# A nanobody against the UPF0235 protein DRN85_06960

The target was DRN85_06960, a small protein of the UPF0235 family. Its binding site spanned several strands, the neighbouring loops and the end of a helix.

Target sequence: MKVIRVRVASNARRDEVLNDGDEFRVYVRAPAVGGKANGAVVKLLAEFFDVRRSGVRIIRGVHSRDKVIEVDA

Starting nanobody: QVQLVESGGGMVQPGGSLRLSCAASGFTFENNKMSWVRRAPGKGPEWVSTINGKSGLLSYAESVEGRFTISRDNAKNTLYLQMNSLKPEDTALYYCAKTVRSDGRWVPDYWGQGTQVTVSS

Modelled complex:
């Protein structure tokens, strides 16, 4: 299990996960409304870490582009 | 800044072996899938092998399966490729690549300078 810091950009051109340096940058096509961006972030990180979606949880920053996320990896 | 430095290439006879190394810095190595990609003379890049952030999930191109072994040492931030039973067709510049998840694919975002492997009698 690990805890990561994630900077989210919504309405992006691509769905991407980048990990340069000490933090993650996550780009989602989804808009920042109705939980759509958060759902896309969870999906992308699950793919990145090869875990189920239930293994990815936003523990801080649900309504912020700066999130703290727990991953069962 | 991400740096990947390949080494261990050289000239060998068919049937010989080489071990390539890639020293990584500027990112959290264990969080990232790493790949070996090669570029033969006059050809485009060819994926060789990929390893996940832990040494558990491995994949190989059909052309090298059974002959090459990818591994990593996360404590040393180092990726390896053990190449056995080398053939002239394996002659190429071998690159270490850091990969990212982009639009449903694993794609390289950084490459090293490459290390030359030449297999000839």
């Amino acid at each position: 299990m690990k805890v990561i810091r994630v900077r989210v950009a919504s309405n992006a051109r691509r769905d991407e996960v980048l990990n340069d340096g000490d933090e993650f940058r996550v780009y989602v096509r989804a808009p920042a409304v109705g939980g759509k961006a958060n759902g896309a972030v969870v999906k992308l990180l699950a793919e990145f870490f090869d875990v189920r979606r239930s293994g990815v949880r936003i523990i801080r920053g649900v309504h912020s582009r700066d999130k703290v996320i727990e991953v069962d990896a | 800044q991400v740096q990947l430095v390949e080494s261990g290439g050289g000239m060998v006879q068919p049937g010989g072996s080489l071990r390539l190394s890639c020293a990584a810095s500027g990112f959290t190595f264990e969080n990232n899938k790493m790949s070996w990609v090669r570029r033969a003379p006059g050809k485009g890049p060819e994926w060789v092998s990929t390893i996940n952030g832990k040494s558990g999930l491995l994949s190989y191109a059909e052309s090298v399966e059974g002959r090459f072994t990818i591994s990593r040492d996360n404590a040393k931030n180092t990726l390896y490729l053990q190449m056995n039973s080398l053939k002239p067709e394996d002659t190429a510049l071998y690159y270490c690549a850091k990969t990212v998840r982009s639009d449903g694919r694993w794609v390289p975002d950084y490459w090293g300078q490459g290390t030359q492997v030449t297999v000839s009698s």

Residues are numbered sequentially along each chain, not by an antibody scheme. All structures and changes in binding described here were computed, not measured.

The site combined acidic residues (D15, E16, D20, E47, D50) with hydrophobic ones (I4, L18, F24, F48, F49) and a few basic ones. In the starting model, the nanobody's CDR1 loop met target K2, N19, G21 and F24, while CDR2 lay against D50. CDR3 followed the target from R14 to D20 and reached across to E47 and F48. Each candidate was built on the running best and compared with it.

## T99→N

Introduced into this binder, T99→N was a predicted setback for binding. In CDR3, T99 had no steady contact with the target, and the variant could not be placed with confidence. The contacts did not explain the loss, and threonine stayed.

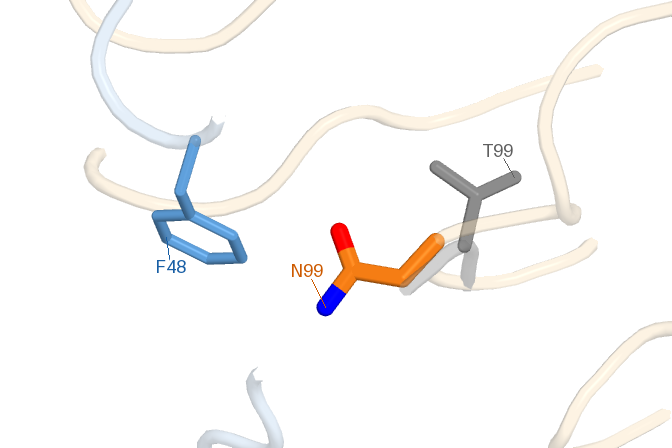
T99→N near target F48, with the old side chain gray, the new one orange and the target blue. Each close-up shows one of several predicted models, with close polar atoms joined by dashes; the description keeps to bonds found in a majority of the models.

## N31→Y + L57→H

The N31→Y + L57→H variant's predicted affinity rose above the running best. In CDR1, N31 had hydrogen-bonded to target K2 and rested on F24. Tyrosine lay against both and also reached I4 and F49, a plausible match of ring to hydrophobic patch. In CDR2, H57 replaced leucine's packing against target D50 with a hydrogen bond. Binder E30 gained a salt bridge to target K2, while binder K33 lost its bridge to D50. Both substitutions were carried forward, and neither could be credited alone.

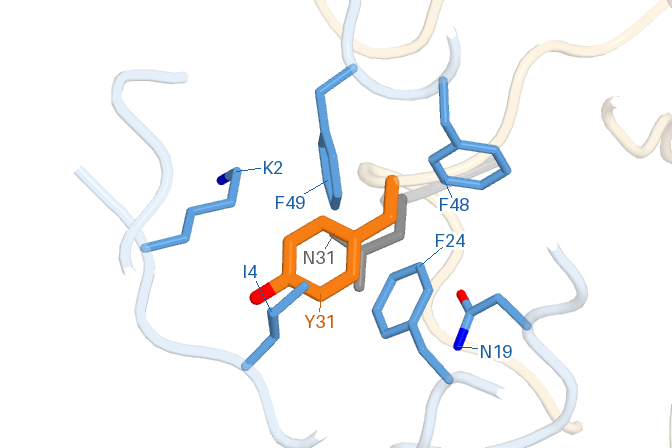
N31→Y among target K2, I4, F24 and F49.

## E30→T + S102→T

All told, the E30→T + S102→T variant was expected to bind more weakly. Threonine at CDR1 position 30 gave up the salt bridge to target K2, whereas T102 in CDR3 kept serine's hydrogen bond and packing with target E16. The lost charge pair seemed the likelier cause, although the substitutions were not separated. Neither was kept.

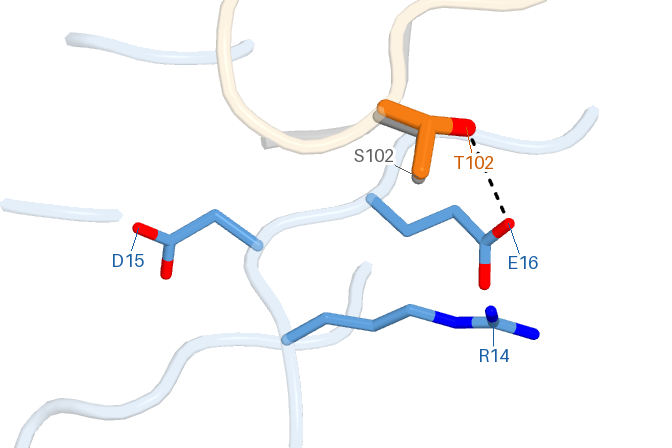
S102→T beside target R14, D15 and E16.

## R101→S

With R101→S, the binder's modelled engagement with the target was severely impaired. R101 had tied CDR3 to a strand and a helix, through a backbone hydrogen bond with target V17 and a salt bridge with E47. Serine, short and uncharged, could not supply that bridge, and no reliable complex emerged.

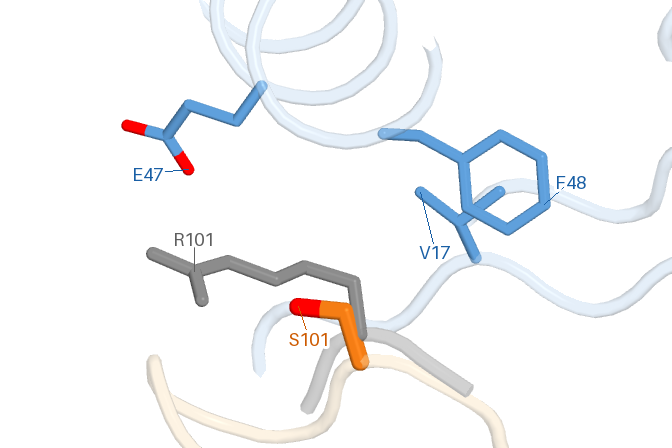
R101→S with target V17, E47 and F48.

## Y31→L

In this binder, Y31→L was a neutral change for predicted binding. Leucine still touched target K2, F24 and F49 but fell short of I4, and the backbone of binder T28 gained a hydrogen bond to target N19. The patch apparently did not require an aromatic ring. With no clear gain, the running best kept tyrosine.

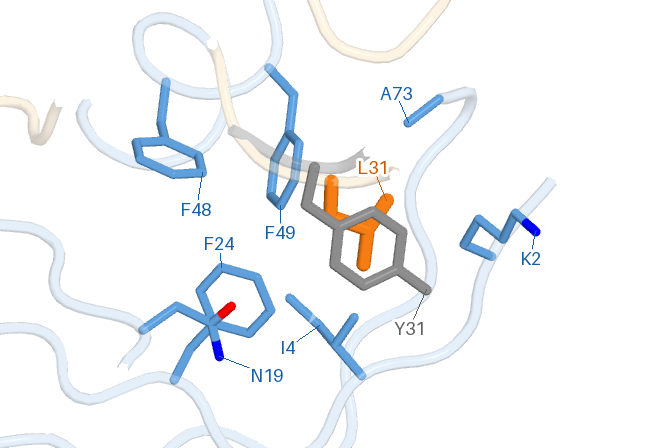
Y31→L among target K2, I4, F24 and F49.

## K98→E + S102→R

The computed affinity of the K98→E + S102→R variant sank far below the running best. At the base of CDR3, K98 had formed a salt bridge with target D20 and a hydrogen bond to the backbone of N19, while S102 had bonded to E16. The candidate had no dependable binding mode. Glutamate may have been repelled by D20, but the bulky arginine could also have contributed.

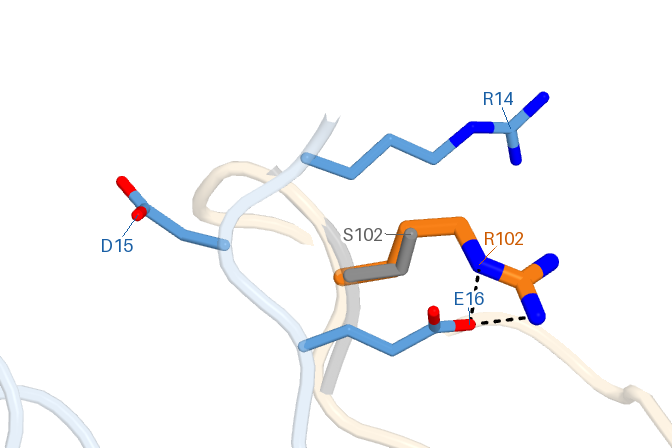
S102→R beside target R14, D15 and E16.

## R101→F

Overall, the R101→F variant was predicted to bind more weakly. Phenylalanine preserved the backbone bond to target V17 and settled against L44, E47 and F48, but the salt bridge to E47 was gone. The added packing apparently did not repay the lost charge pair, so arginine remained.

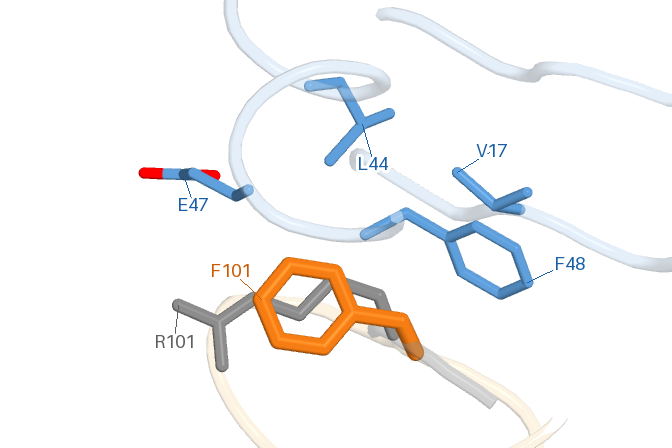
R101→F with target V17, L44, E47 and F48.

## F27→V

Once the binder took on F27→V, its expected engagement with the target was impaired. F27 in CDR1 had only grazed target N19, D20 and G21, and valine grazed just N19 and G21. Next door, binder G26 lost its backbone hydrogen bond with G21. The ring may therefore have mattered more for shaping the loop than for direct contact.

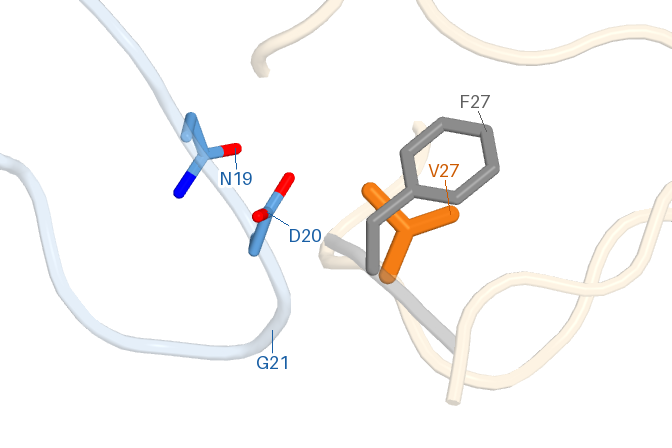
F27→V near target N19, D20 and G21.

## N32→L

Introduced into CDR1, N32→L was a setback for modelled binding. Asparagine's hydrogen bond to target N19 gave way to leucine's packing against N19 and F48. Binder T28 picked up hydrogen bonds to N19, but binder Y31 lost contact with I4. A small polar partner seemed to suit the target's amide better.

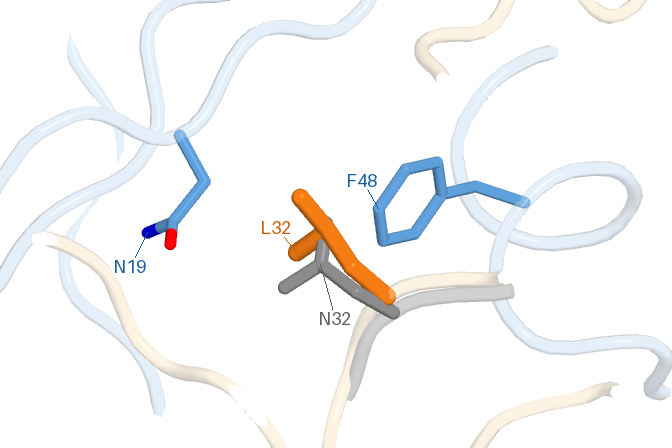
N32→L with target N19 and F48.

## K98→G

The K98→G variant's predicted affinity fell far below the running best. Glycine removed the side chain that had reached target D20 and the N19 backbone, and the complex could no longer be modelled confidently. Extra flexibility at the base of CDR3 may have compounded the loss.

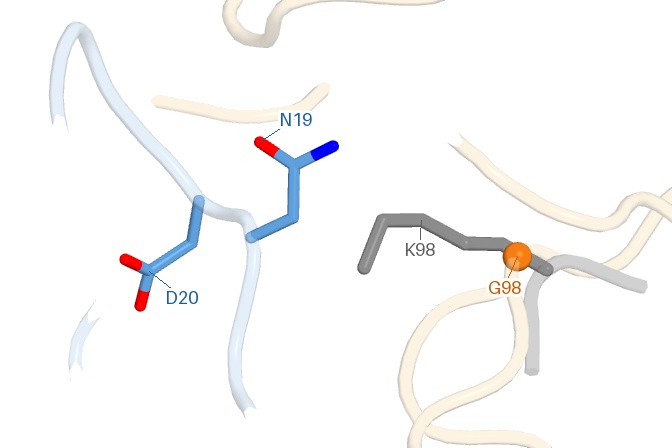
K98→G near target N19 and D20.

## V100→R

All told, the V100→R variant was computed to bind more strongly. Valine in CDR3 had rested against target L18. Arginine kept that contact and added a salt bridge to E16, probably because its long stem could lie on the leucine while its charged tip reached the acid. Although binder G26 and T28 lost their hydrogen bonds to target G21, this candidate became the running best.

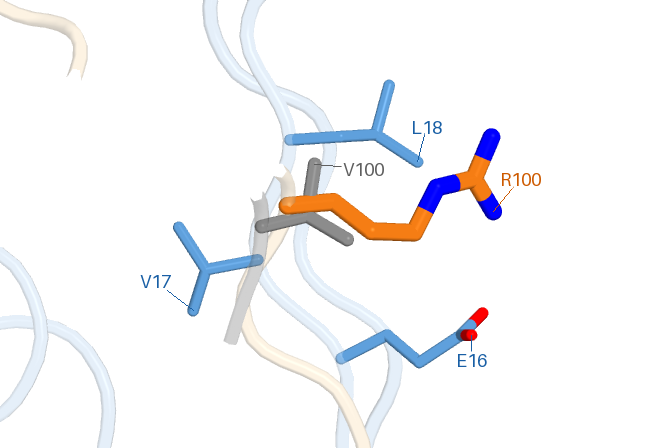
V100→R along target E16, V17 and L18.

## K98→N

With K98→N, the binder's predicted engagement was impaired. In the running best, K98 no longer bridged to target D20 but still hydrogen-bonded to the N19 backbone. The shorter asparagine merely brushed N19, suggesting that lysine's reach mattered. New packing of binder F27 on target N19 and binder R101 on V17 did not compensate.

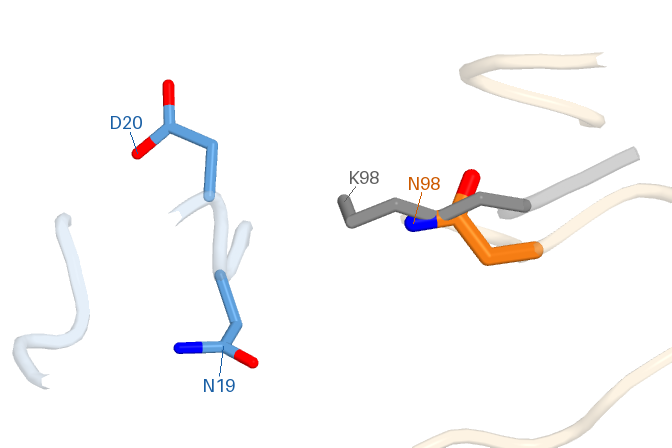
K98→N near target N19 and D20.

## Y31→L in the R100 background

Introduced into this binder, Y31→L was a predicted improvement for binding. Leucine again held target K2, F24 and F49 and released I4. This time binder G26 regained its backbone bond to target G21, and binder F27 shifted from target D20 to N19. The smaller side chain may have let CDR1 recover a bond that had still been intact when this substitution was neutral. L31 was carried forward.

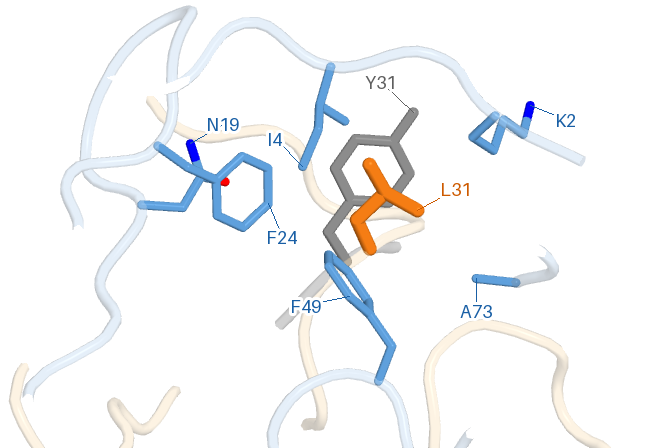
Y31→L with target K2, I4, N19, F24 and F49.

## L31→I

The expected affinity of the L31→I variant dropped far below the running best. Leucine had fitted against target K2, F24 and F49, yet its isomer gave no trustworthy complex. Asparagine, tyrosine and leucine had all been accommodated here, so isoleucine's branch next to the backbone may have been the obstacle.

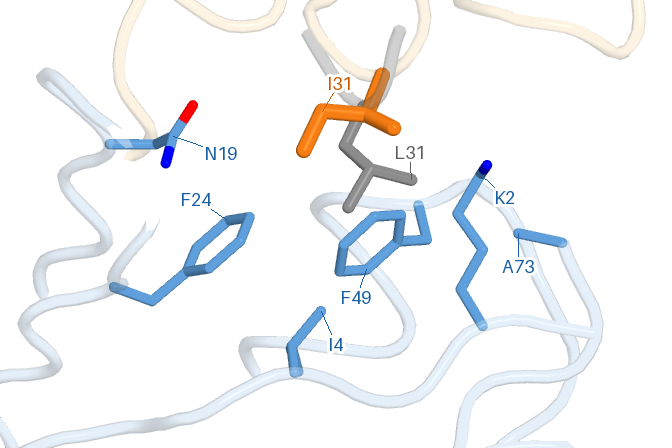
L31→I among target K2, I4, F24 and F49.

## G26→S + R100→P

Taken as a whole, the G26→S + R100→P variant was predicted to bind far more weakly. G26 had bonded to the backbone of target G21, and R100 had engaged E16 and L18. The candidate's placement was uncertain. Proline removed a charge and could have distorted CDR3, while serine could have constrained CDR1, so neither could be blamed alone.

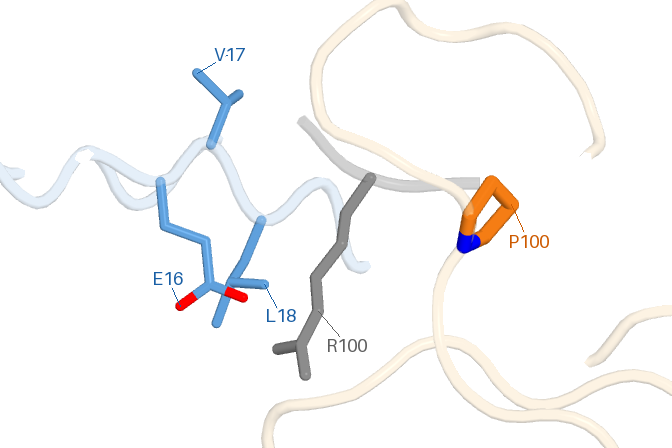
R100→P along target E16, V17 and L18.

## T99→N in the L31, H57 and R100 background

When this binder took on T99→N, its modelled engagement was enhanced. Both threonine and asparagine only skimmed target F48, so the contacts offered no explanation. The same substitution had been unfavorable in the starting design, which suggested a dependence on the surrounding loops. N99 joined the running best.

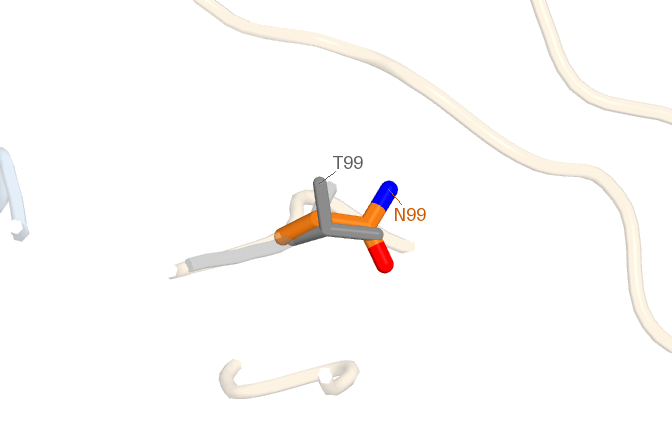
T99→N, with no target residue near enough to be drawn.

## R101→G

In this binder, R101→G was a large setback for predicted binding. Arginine had still paired with the backbone of target V17 and the charge of E47, and without it no convincing arrangement was found. Like serine, glycine presumably lacked both the charge and the length to hold the helix.

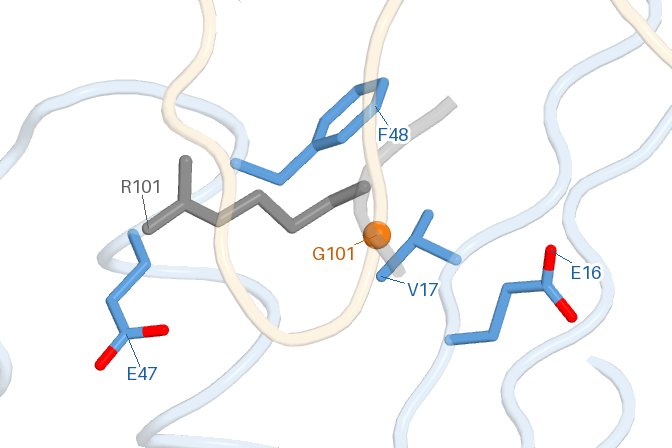
R101→G with target E16, V17, E47 and F48.

## R100→L

The R100→L variant's computed affinity sank far below the running best. Leucine might have matched arginine's packing on target L18 but could not bridge to E16, and the variant was not reliably positioned. Lost charge was probably only part of the reason, since uncharged valine had been accommodated in earlier backgrounds.

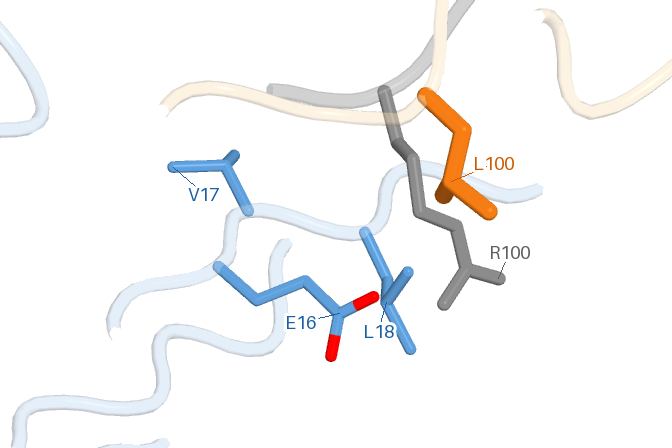
R100→L along target E16, V17 and L18.

## D109→G

All told, the D109→G variant was expected to bind much more weakly. D109 in CDR3 had only a glancing contact with target L18, and glycine made no lasting contact. Binder K98 regained its salt bridge to target D20, while binder S102 lost its hydrogen bond to E16. These shifts hardly explained so large an effect, and D109 may instead have supported the loop's shape. It was retained.

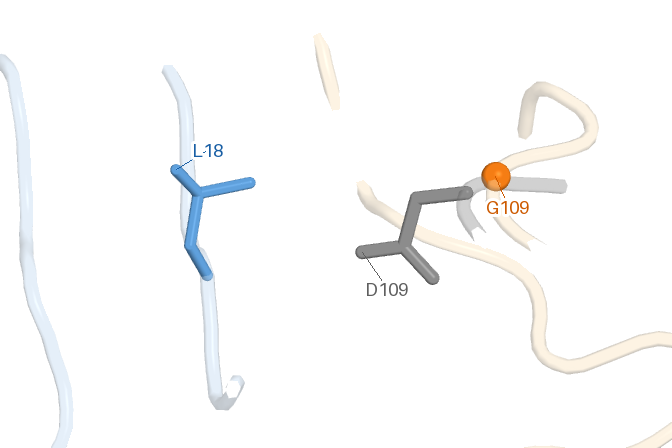
D109→G near target L18.

## The resulting design

The best design overall carried N31→L + L57→H + T99→N + V100→R. It was predicted to bind far better than the start, with a confidently modelled interface.

Final sequence: QVQLVESGGGMVQPGGSLRLSCAASGFTFELNKMSWVRRAPGKGPEWVSTINGKSGHLSYAESVEGRFTISRDNAKNTLYLQMNSLKPEDTALYYCAKNRRSDGRWVPDYWGQGTQVTVSS

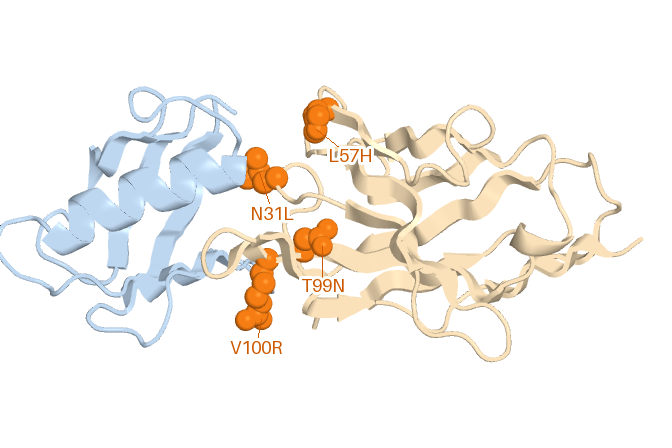
The whole final complex, with the target pale blue, the binder pale orange and the side chains that differ from the start as orange spheres.

## What this target wants from a binder

The predictions favored long, basic side chains in CDR3: K98 reaching the backbone of target N19, R100 spanning L18 and E16, and R101 linking V17 to E47. Around them, binder S102 bonded to target E16, D103 to D15 and R29, and W106 rested on F48, although none of these three was varied alone.

In CDR1, the predictions favored leucine at position 31 against target K2, F24 and F49, with tyrosine the next choice. They also favored a polar N32 facing target N19, the ring of F27 and, less certainly, an acidic E30 opposite K2. Elsewhere, H57 was never assessed alone, and N99 helped only in the later background.

The changes to avoid were shortening or neutralizing the basic CDR3 residues, placing isoleucine at 31 or leucine at 32, and trimming F27 or D109, which mattered more than their light contacts suggested.